The surface covered by this nanobody brought together the end of a helix, a strand with its adjoining loop, and a further patch of helix and loop, mixing nonpolar side chains with charged ones. It belonged to an LPS-assembly lipoprotein from Hyphomicrobiales. All structures and effects on binding described here were computed, not measured in a laboratory.

Target sequence: MALAVALAAAAMAGGCLQPLYAENTRSITGGSIKDTLKEVEIPEIKGLIGHYLRNELVFELDGGAEADRARRLKFNANISESIEVVTVDYANGRADSAILIATATWTLTETGSGTIVSKGTNVVRAPYERSSQRFATVRAARDAQIRAAKNLATLIRGQMAADLVAG

Starting nanobody: DVQLVESGGGVVQPGGSLRLSCVASGYSISRAVMGWYRQAPGKEREKVAHIDHRADTEYADSAKGRFTISRDESKNTVYLQMNSLRPEDTAAYYCRALRYRSLPVYWGQGTLVTVSS

In silico complex, binder last:
Amino acid sequence: MALAVALAAAAMAGGCLQPLYAENTRSITGGSIKDTLKEVEIPEIKGLIGHYLRNELVFELDGGAEADRARRLKFNANISESIEVVTVDYANGRADSAILIATATWTLTETGSGTIVSKGTNVVRAPYERSSQRFATVRAARDAQIRAAKNLATLIRGQMAADLVAG
Amino acid sequence: DVQLVESGGGVVQPGGSLRLSCVASGYSISRAVMGWYRQAPGKEREKVAHIDHRADTEYADSAKGRFTISRDESKNTVYLQMNSLRPEDTAAYYCRALRYRSLPVYWGQGTLVTVSS
Repeated sequence: MALAVALAAAAMAGGCLQPLYAENTRSITGGSIKDTLKEVEIPEIKGLIGHYLRNELVFELDGGAEADRARRLKFNANISESIEVVTVDYANGRADSAILIATATWTLTETGSGTIVSKGTNVVRAPYERSSQRFATVRAARDAQIRAAKNLATLIRGQMAADLVAG
Repeated sequence: DVQLVESGGGVVQPGGSLRLSCVASGYSISRAVMGWYRQAPGKEREKVAHIDHRADTEYADSAKGRFTISRDESKNTVYLQMNSLRPEDTAAYYCRALRYRSLPVYWGQGTLVTVSS
């Protein structure tokens, strides 16, 4: 019980990292930052979390992109993941909790020149429950990967916007 | 508008050193990705080094270990320290500024470096 409560508290902390995009949107509404972020090409990213991350970033940065438009910026990332297992003591049928830890190391570069205009390393944690039923565990792990990808996308977009505002 | 003025080029013997300067006006170098490029006669202009708004540096393979990019924000100036110069380093050297937001690019007029015995 105490361990499960601690895991729930850790999961809730992730939600508190919501960016201040409402205020950023107001200050940069229709501005050059939004248009510049549409200039980002996002190639395939290796791995399952990389796949979900790419899809989230395409949605967040481009919003309805023109398919044939040349892109001035290129995004690249490497994703590493690990799992931290936490055993929950149930009478009889032990259920394990796990924390997926995903780390993205990424760059945003100007096409052609290779100039790095933004870069970062972001770490996210996504808890999930493991079950003796294989199907349920697979679904929970996949859901955690999707949650991790969404959280990474939010953090990465925030850093890109912050760097682009610097000028 | 942004203007970039390079200086410090000249003629030097192999193994020698030069320090190039790029003075920016009309814009703070701390709000741009500043870079050095070079172009030898008959060749394409190529990257040498960059320094971004966080002062992180990047170098072309040909420059690593011999060249150092740095900046002095109080003088709004970017430097390229070139050591162990070789005849292959003979080129016109250009300062480049990439401003953030809409990413406009500005170039200096260049300074000539000749490495010969």

Residues are numbered sequentially along each chain, not by an antibody scheme. Each design was compared with its parent, the best binder up to that point.

The first design combined Glu58 to Gln in CDR2 with Tyr100 to Leu and Pro104 to Ala in CDR3. Glu58 had rested on target Ile116, Tyr100 lay against target Val117, Asp163, Leu164 and Gly167, and Pro104 had no stable partner. Predicted affinity rose greatly, and this design became the parent. In a shifted pose, Gln58 kept its partner, Leu100 kept all but Asp163, and Ala104 reached target Ile28. The binder's Lys47 also gained a hydrogen bond to the backbone of target Ser113. Leucine may have suited the largely nonpolar patch, but no replacement could be credited alone.

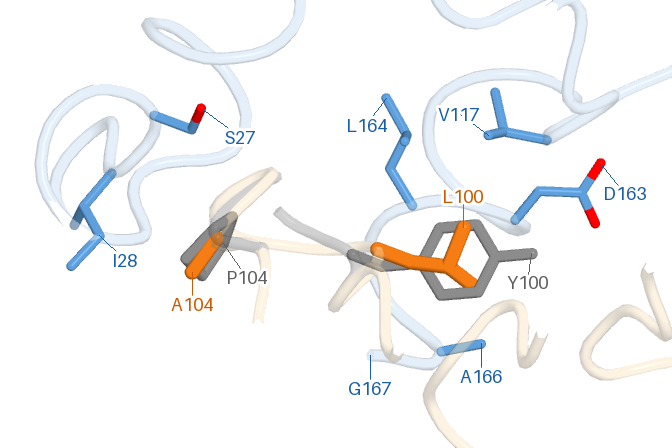
Tyr100 to Leu and Pro104 to Ala near target Ile28, Val117 and Leu164, with old side chains gray, new ones orange and target residues blue. Each close-up shows one of several predicted models, with close polar atoms joined by dashes; only those that persist from model to model count as bonds in the text.

Next came Val33 to Thr in CDR1, with Arg101 to Trp and Ser102 to Tyr in CDR3. Val33 had packed against target Thr115 and Val117. Arg101 touched target Gly31, Ile33 and Gly167 and made backbone hydrogen bonds to Thr36 and Leu164, while Ser102 bonded to target Thr29. For this variant, predicted binding deteriorated. Trp101 kept those backbone bonds, but Tyr102 exchanged its bonds for packing on target Ser27 and Gly31, and Thr33 only grazed target Thr115. Either loss might have contributed.

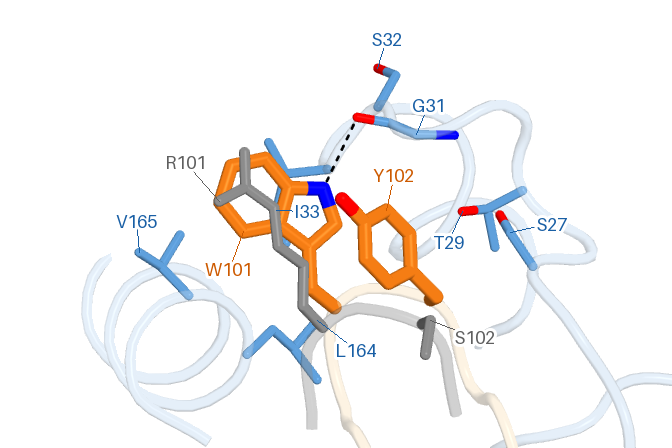
Arg101 to Trp and Ser102 to Tyr beside target Ser27, Thr29, Gly31 and Ile33.

Another design made Val33 to His, Leu100 to Asn and Tyr106 to Gly. Val33 and Leu100 had shared target Val117, while Tyr106 in CDR3 brushed target Asn24. With these replacements, the binder was expected to grip far more loosely. No reliable pose emerged. A polar amide against nonpolar target residues was one possible cause.

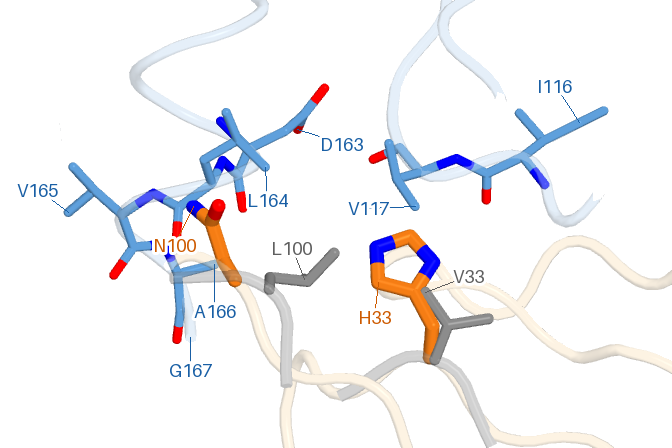
Leu100 to Asn and Val33 to His, laid onto the parent's pose near target Val117, Leu164 and Gly167.

Asp52 to Thr changed a CDR2 residue that only skimmed target Ile116. It reduced predicted binding. The threonine remained just as peripheral, but neighboring His53 moved its hydrogen bond from the side chain of target Asp163 to the backbone. The aspartate may have helped to position the loop.

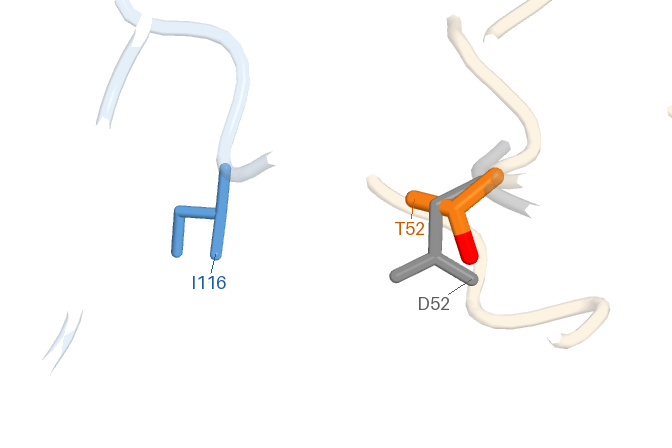
Asp52 to Thr beside target Ile116.

Leu103 to Ile altered a CDR3 residue nestled among target Thr36, Glu39, Arg72 and Leu73, its backbone hydrogen-bonded to Arg72. Modelled affinity fell sharply. Isoleucine kept the same contacts, so they did not explain the result. Its branch nearer the backbone may have fitted less comfortably.

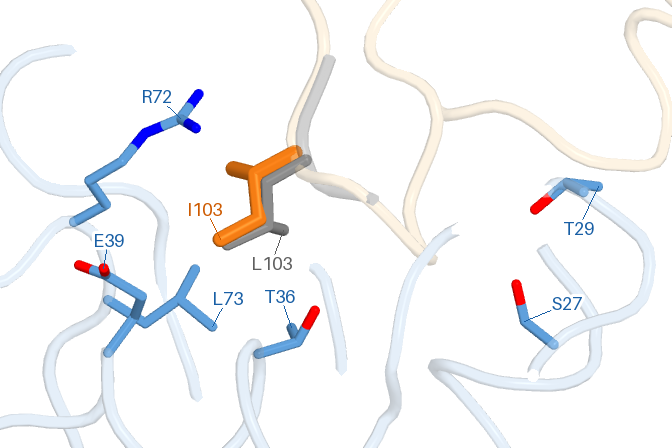
Leu103 to Ile among target Thr36, Glu39, Arg72 and Leu73.

Val33 to His was then made alone, at the position touching target Thr115 and Val117. Predicted binding improved, and this design became the parent. His33 kept target Val117 and extended to Gly167. The binder's Gln58 and Leu100 also gained hydrogen bonds to the backbones of target Ile116 and Gly167, respectively. The longer ring seemed to bridge the strand and the chain's end, suggesting that the earlier triple had suffered from its other replacements.

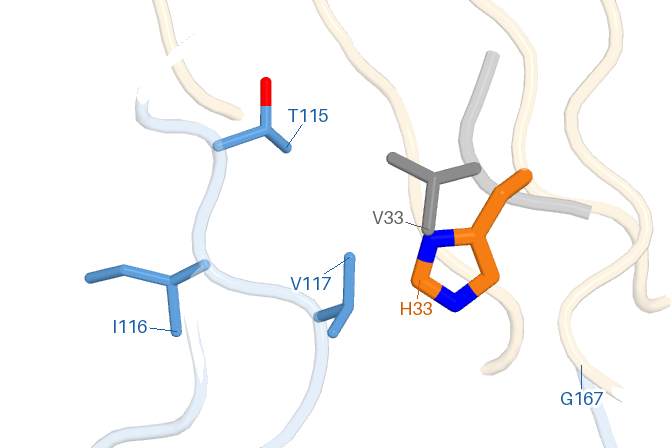
Val33 to His near target Thr115, Val117 and Gly167.

Arg54 to Asn, Arg101 to Asn and Leu103 to Trp followed together. Arg54 in CDR2 had formed a salt bridge with target Asp163, Arg101 lay on target Ile33, and Leu103 sat between target Thr36 and Leu73. The computed grip was much looser. The pose shifted, Asn54 found no lasting partner, Asn101 lost the backbone bonds, and Trp103 retained only packing on target Arg72 and Leu73. Several anchors had weakened at once, so the cause could not be separated.

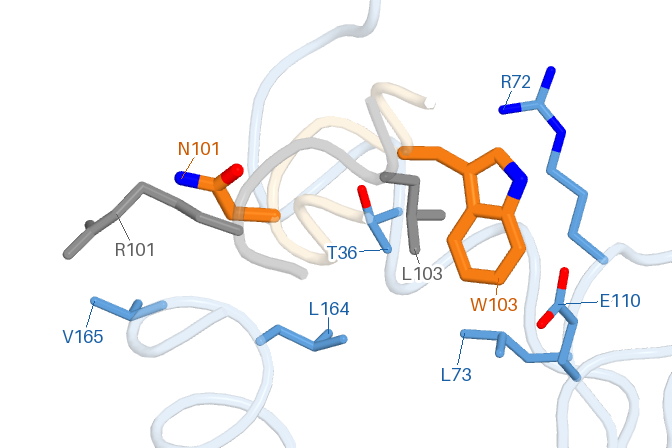
Leu103 to Trp and Arg101 to Asn near target Thr36, Arg72, Leu73 and Leu164.

The next design carried Asp56 to Glu, Gln58 to Asn and Leu103 to Asp. Asp56 in CDR2 had been marginally near target Lys119, Gln58 bonded to target Ile116, and Leu103 packed beside target Glu39. The combination greatly reduced predicted binding. The nanobody adopted a different pose, with Glu56 on target Leu155, Asn58 on target Gln159, and Asp103 paired with target Lys34 and Arg157. These salt bridges apparently did not compensate for leaving the original arrangement.

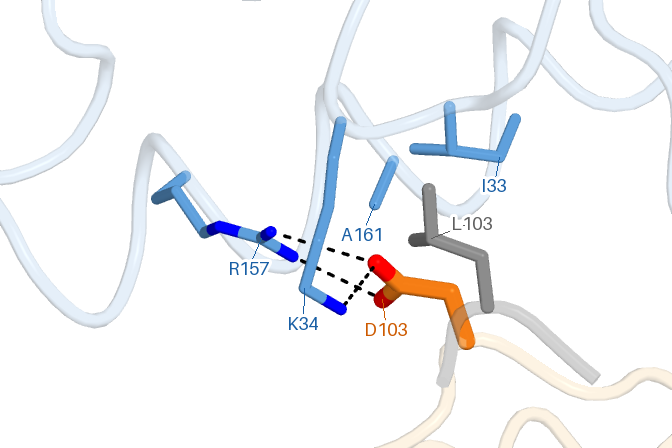
Leu103 to Asp near target Ile33, Lys34 and Arg157.

His33 to Ala removed the ring lying on target Val117 and Gly167. Predicted affinity decreased. Alanine scarcely reached target Thr115, and the binder's His53 lost its packing on target Ala166 and Gly167. This supported the inference that position 33 needed enough bulk to span the gap.

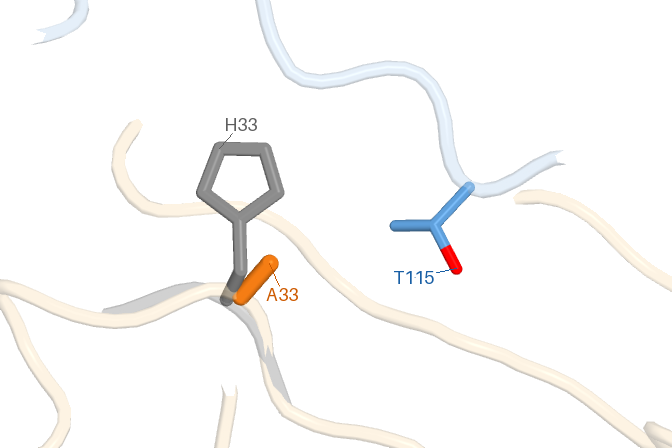
His33 to Ala beside target Thr115.

Arg101 to Tyr changed the residue that touched target Ile33 and bonded through its backbone to target Thr36 and Leu164. Binding was predicted to persist essentially unchanged, and the parent was retained. Tyrosine preserved those contacts and added packing on target Leu164 and Val165 and a hydrogen bond to the Gly31 backbone, while the binder's His53 lost its bond to target Asp163. Arginine's charge seemed dispensable here.

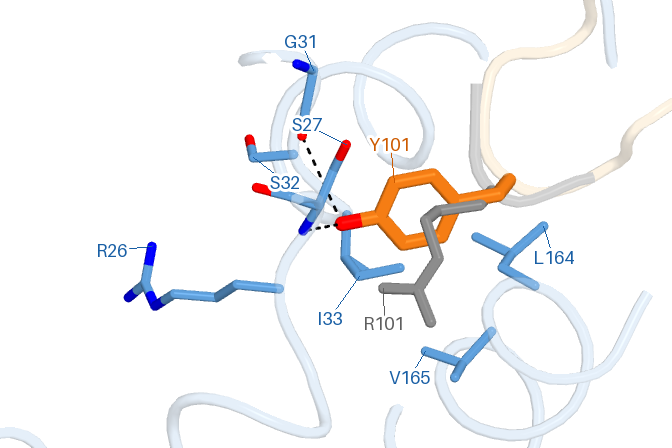
Arg101 to Tyr beside target Gly31, Ile33, Leu164 and Val165.

Leu98 to Tyr, Arg101 to Ile and Val105 to Glu all lay in CDR3. Leu98 had lightly touched target Glu110 and nearby residues, Arg101 rested on target Ile33, and Val105 grazed target Arg72. Once they were made, the expected grip loosened. Tyr98 packed on target Glu110 and Ile101 kept the backbone bonds, but Glu105 brought a negative charge close to that same glutamate. Repulsion was a plausible, though unisolated, cause.

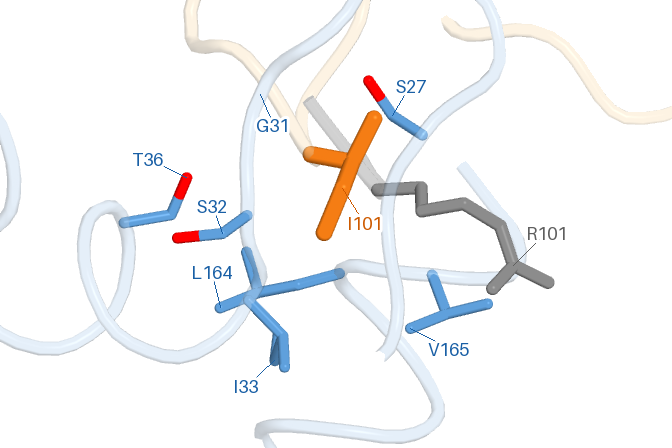
Arg101 to Ile near target Ile33, Thr36, Leu164 and Val165.

Arg96 to Tyr replaced the CDR3 residue that formed a salt bridge with target Glu110. Modelled binding dropped steeply. Tyrosine hydrogen-bonded to target Thr115 instead, the pose shifted, and the binder's Arg101 lost its backbone bond to target Leu164. The charge pair had probably helped to hold the loop in register.

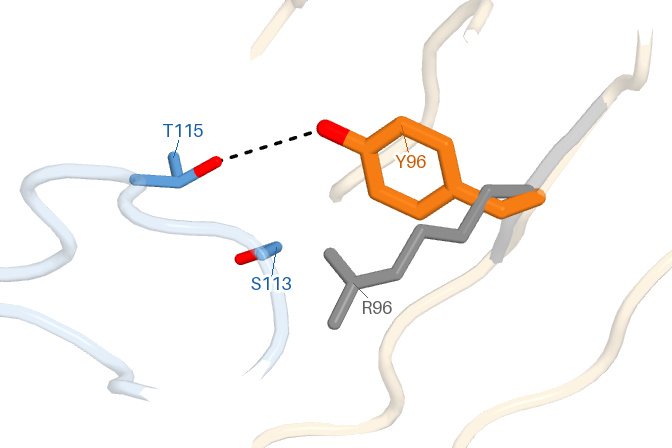
Arg96 to Tyr near target Ser113 and Thr115.

Tyr27 to Ser, Arg96 to Asn and Ser102 to Asn came next. Tyr27 in CDR1 had no persistent contact, Arg96 paired with target Glu110, and Ser102 skimmed target Gly30, Gly31 and Thr36. Predicted affinity was lower. Neither new residue at 27 or 96 engaged the target steadily, while Asn102 met target Ser27. Losing the Glu110 pairing may again have mattered, perhaps cushioned by a new salt bridge from framework Arg45 to target Glu23.

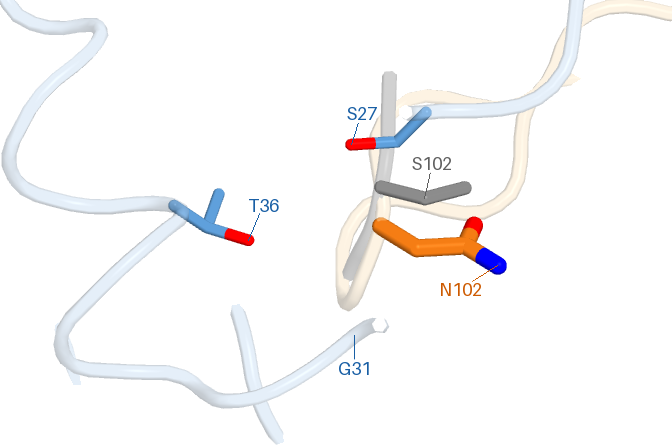
Ser102 to Asn near target Ser27, Gly31 and Thr36.

Arg31 to His concerned a CDR1 residue in faint contact with target Ala166 and Gly167. Computed binding stayed about level, and the parent was kept. Histidine touched the same residues just as lightly, suggesting that this edge position contributed little.

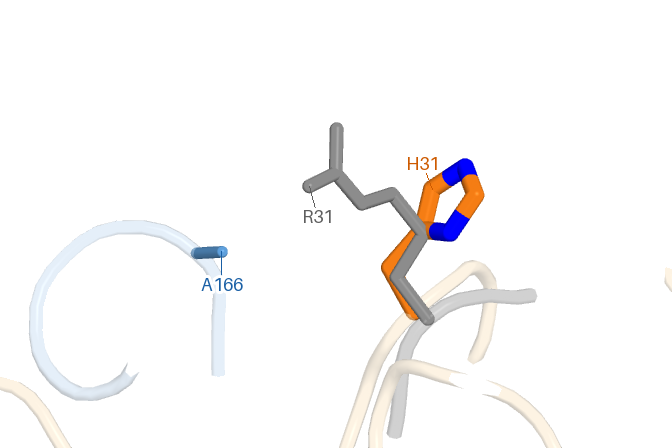
Arg31 to His beside target Ala166.

Arg54 to Leu, Arg101 to Asp and Ser102 to Asn were then combined. Arg54 had paired with target Asp163, Arg101 lay on target Ile33, and Ser102 brushed target Gly31. The binder was predicted to grip far more loosely. No trustworthy pose was found. Removing a salt bridge and placing a carboxylate among nonpolar residues could both have been costly.

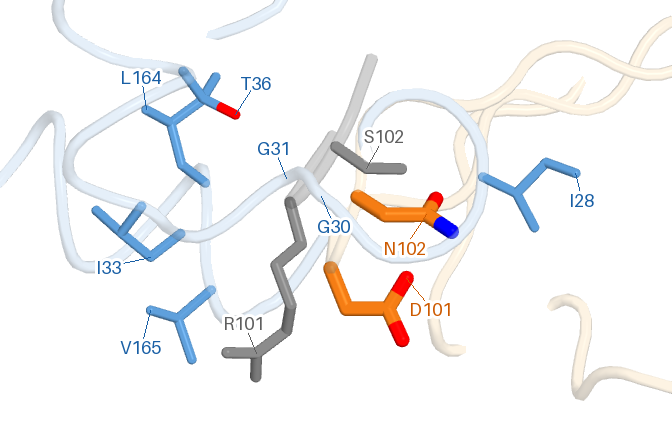
Arg101 to Asp and Ser102 to Asn, laid onto the parent's pose near target Gly31, Ile33 and Leu164.

Another design joined Arg31 to Leu, Gln58 to Asn and Arg101 to Tyr. Arg31 had grazed target Ala166, Gln58 bonded to the backbone of target Ile116, and Arg101 touched target Ile33. These replacements greatly reduced expected binding, leaving no dependable pose. Since Tyr101 had been tolerated alone, suspicion fell on the others or on the combination. Asparagine may have been too short to reach the target backbone from position 58.

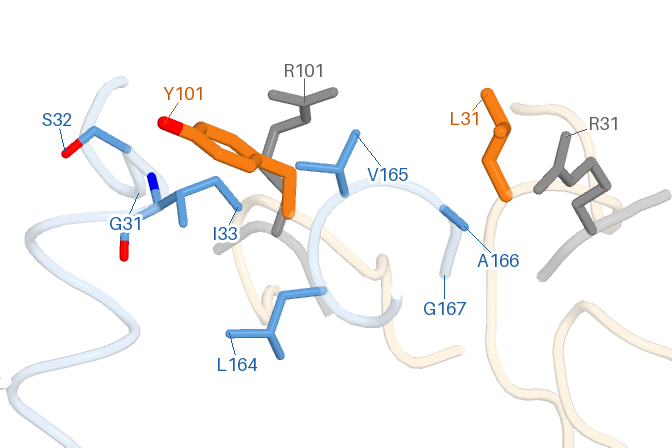
Arg101 to Tyr and Arg31 to Leu, laid onto the parent's pose near target Ile33, Val165 and Ala166.

His53 to Leu was made with Leu100 to Val and Arg101 to Leu. His53 had hydrogen-bonded to target Asp163, Leu100 packed on target Val117, Leu164 and Gly167, and Arg101 bonded to the backbone of target Leu164. Predicted affinity decreased greatly. In a shifted pose, Leu53 kept only target Ala166, Val100 lost target Gly167, and Leu101 bonded to Gly167 instead of Leu164. The hold on the helix end seemed to have slipped, with no single replacement clearly responsible.

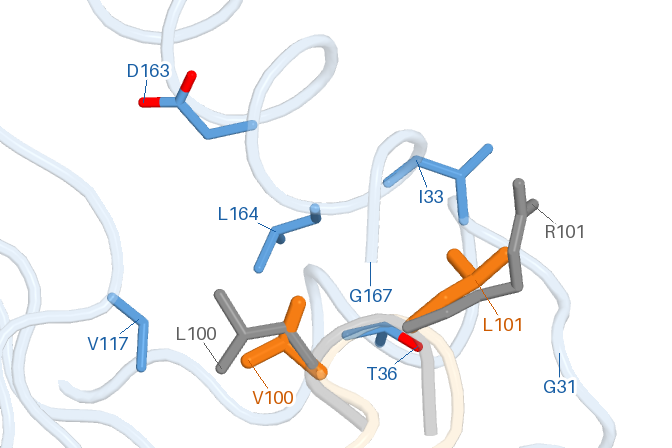
Arg101 to Leu and Leu100 to Val near target Ile33, Val117, Leu164 and Gly167.

Leu103 to Glu changed the residue seated among target Thr36, Glu39, Arg72 and Leu73. Predicted binding deteriorated severely. The complex had no credible pose. A carboxylate probably suited neither nonpolar Leu73 nor acidic Glu39, despite the nearby arginine.

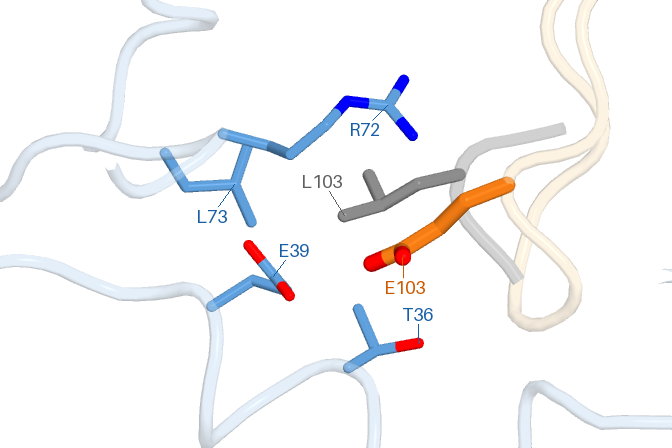
Leu103 to Glu, laid onto the parent's pose among target Thr36, Glu39, Arg72 and Leu73.

The best design carried Val33 to His, Glu58 to Gln, Tyr100 to Leu and Pro104 to Ala. It was predicted to bind far better than the starting nanobody, with a confidently modelled interface.

Final nanobody: DVQLVESGGGVVQPGGSLRLSCVASGYSISRAHMGWYRQAPGKEREKVAHIDHRADTQYADSAKGRFTISRDESKNTVYLQMNSLRPEDTAAYYCRALRLRSLAVYWGQGTLVTVSS

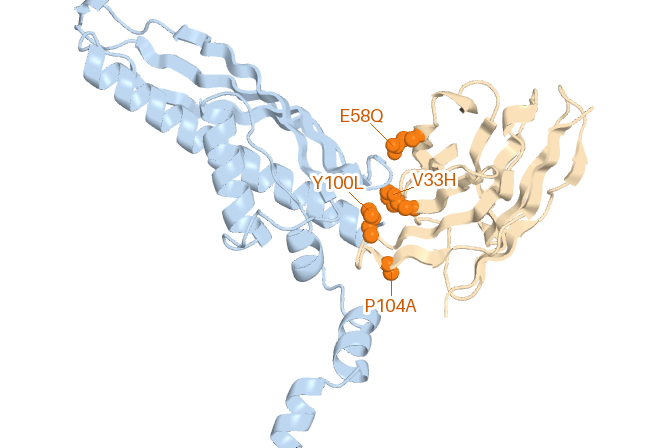
The final complex, with the target pale blue, the binder pale orange and side chains that differ from the start as orange spheres.

For this target, the predictions favored leucine at binder position 103, where even isoleucine was costly, arginine at 96 facing target Glu110, and histidine over smaller residues at 33. Leu100 on the nonpolar patch, Gln58 against target Ile116, and His53 and Arg54 around target Asp163 also appeared worth keeping, although they were changed only in combinations. Position 101 accepted arginine or tyrosine with its backbone bonds intact, and position 31 accepted arginine or histidine. The predictions argued against acidic residues at 103 and against replacing Asp52 with threonine, and, less directly, against an acid near target Glu110 or short polar side chains at 100 and 101.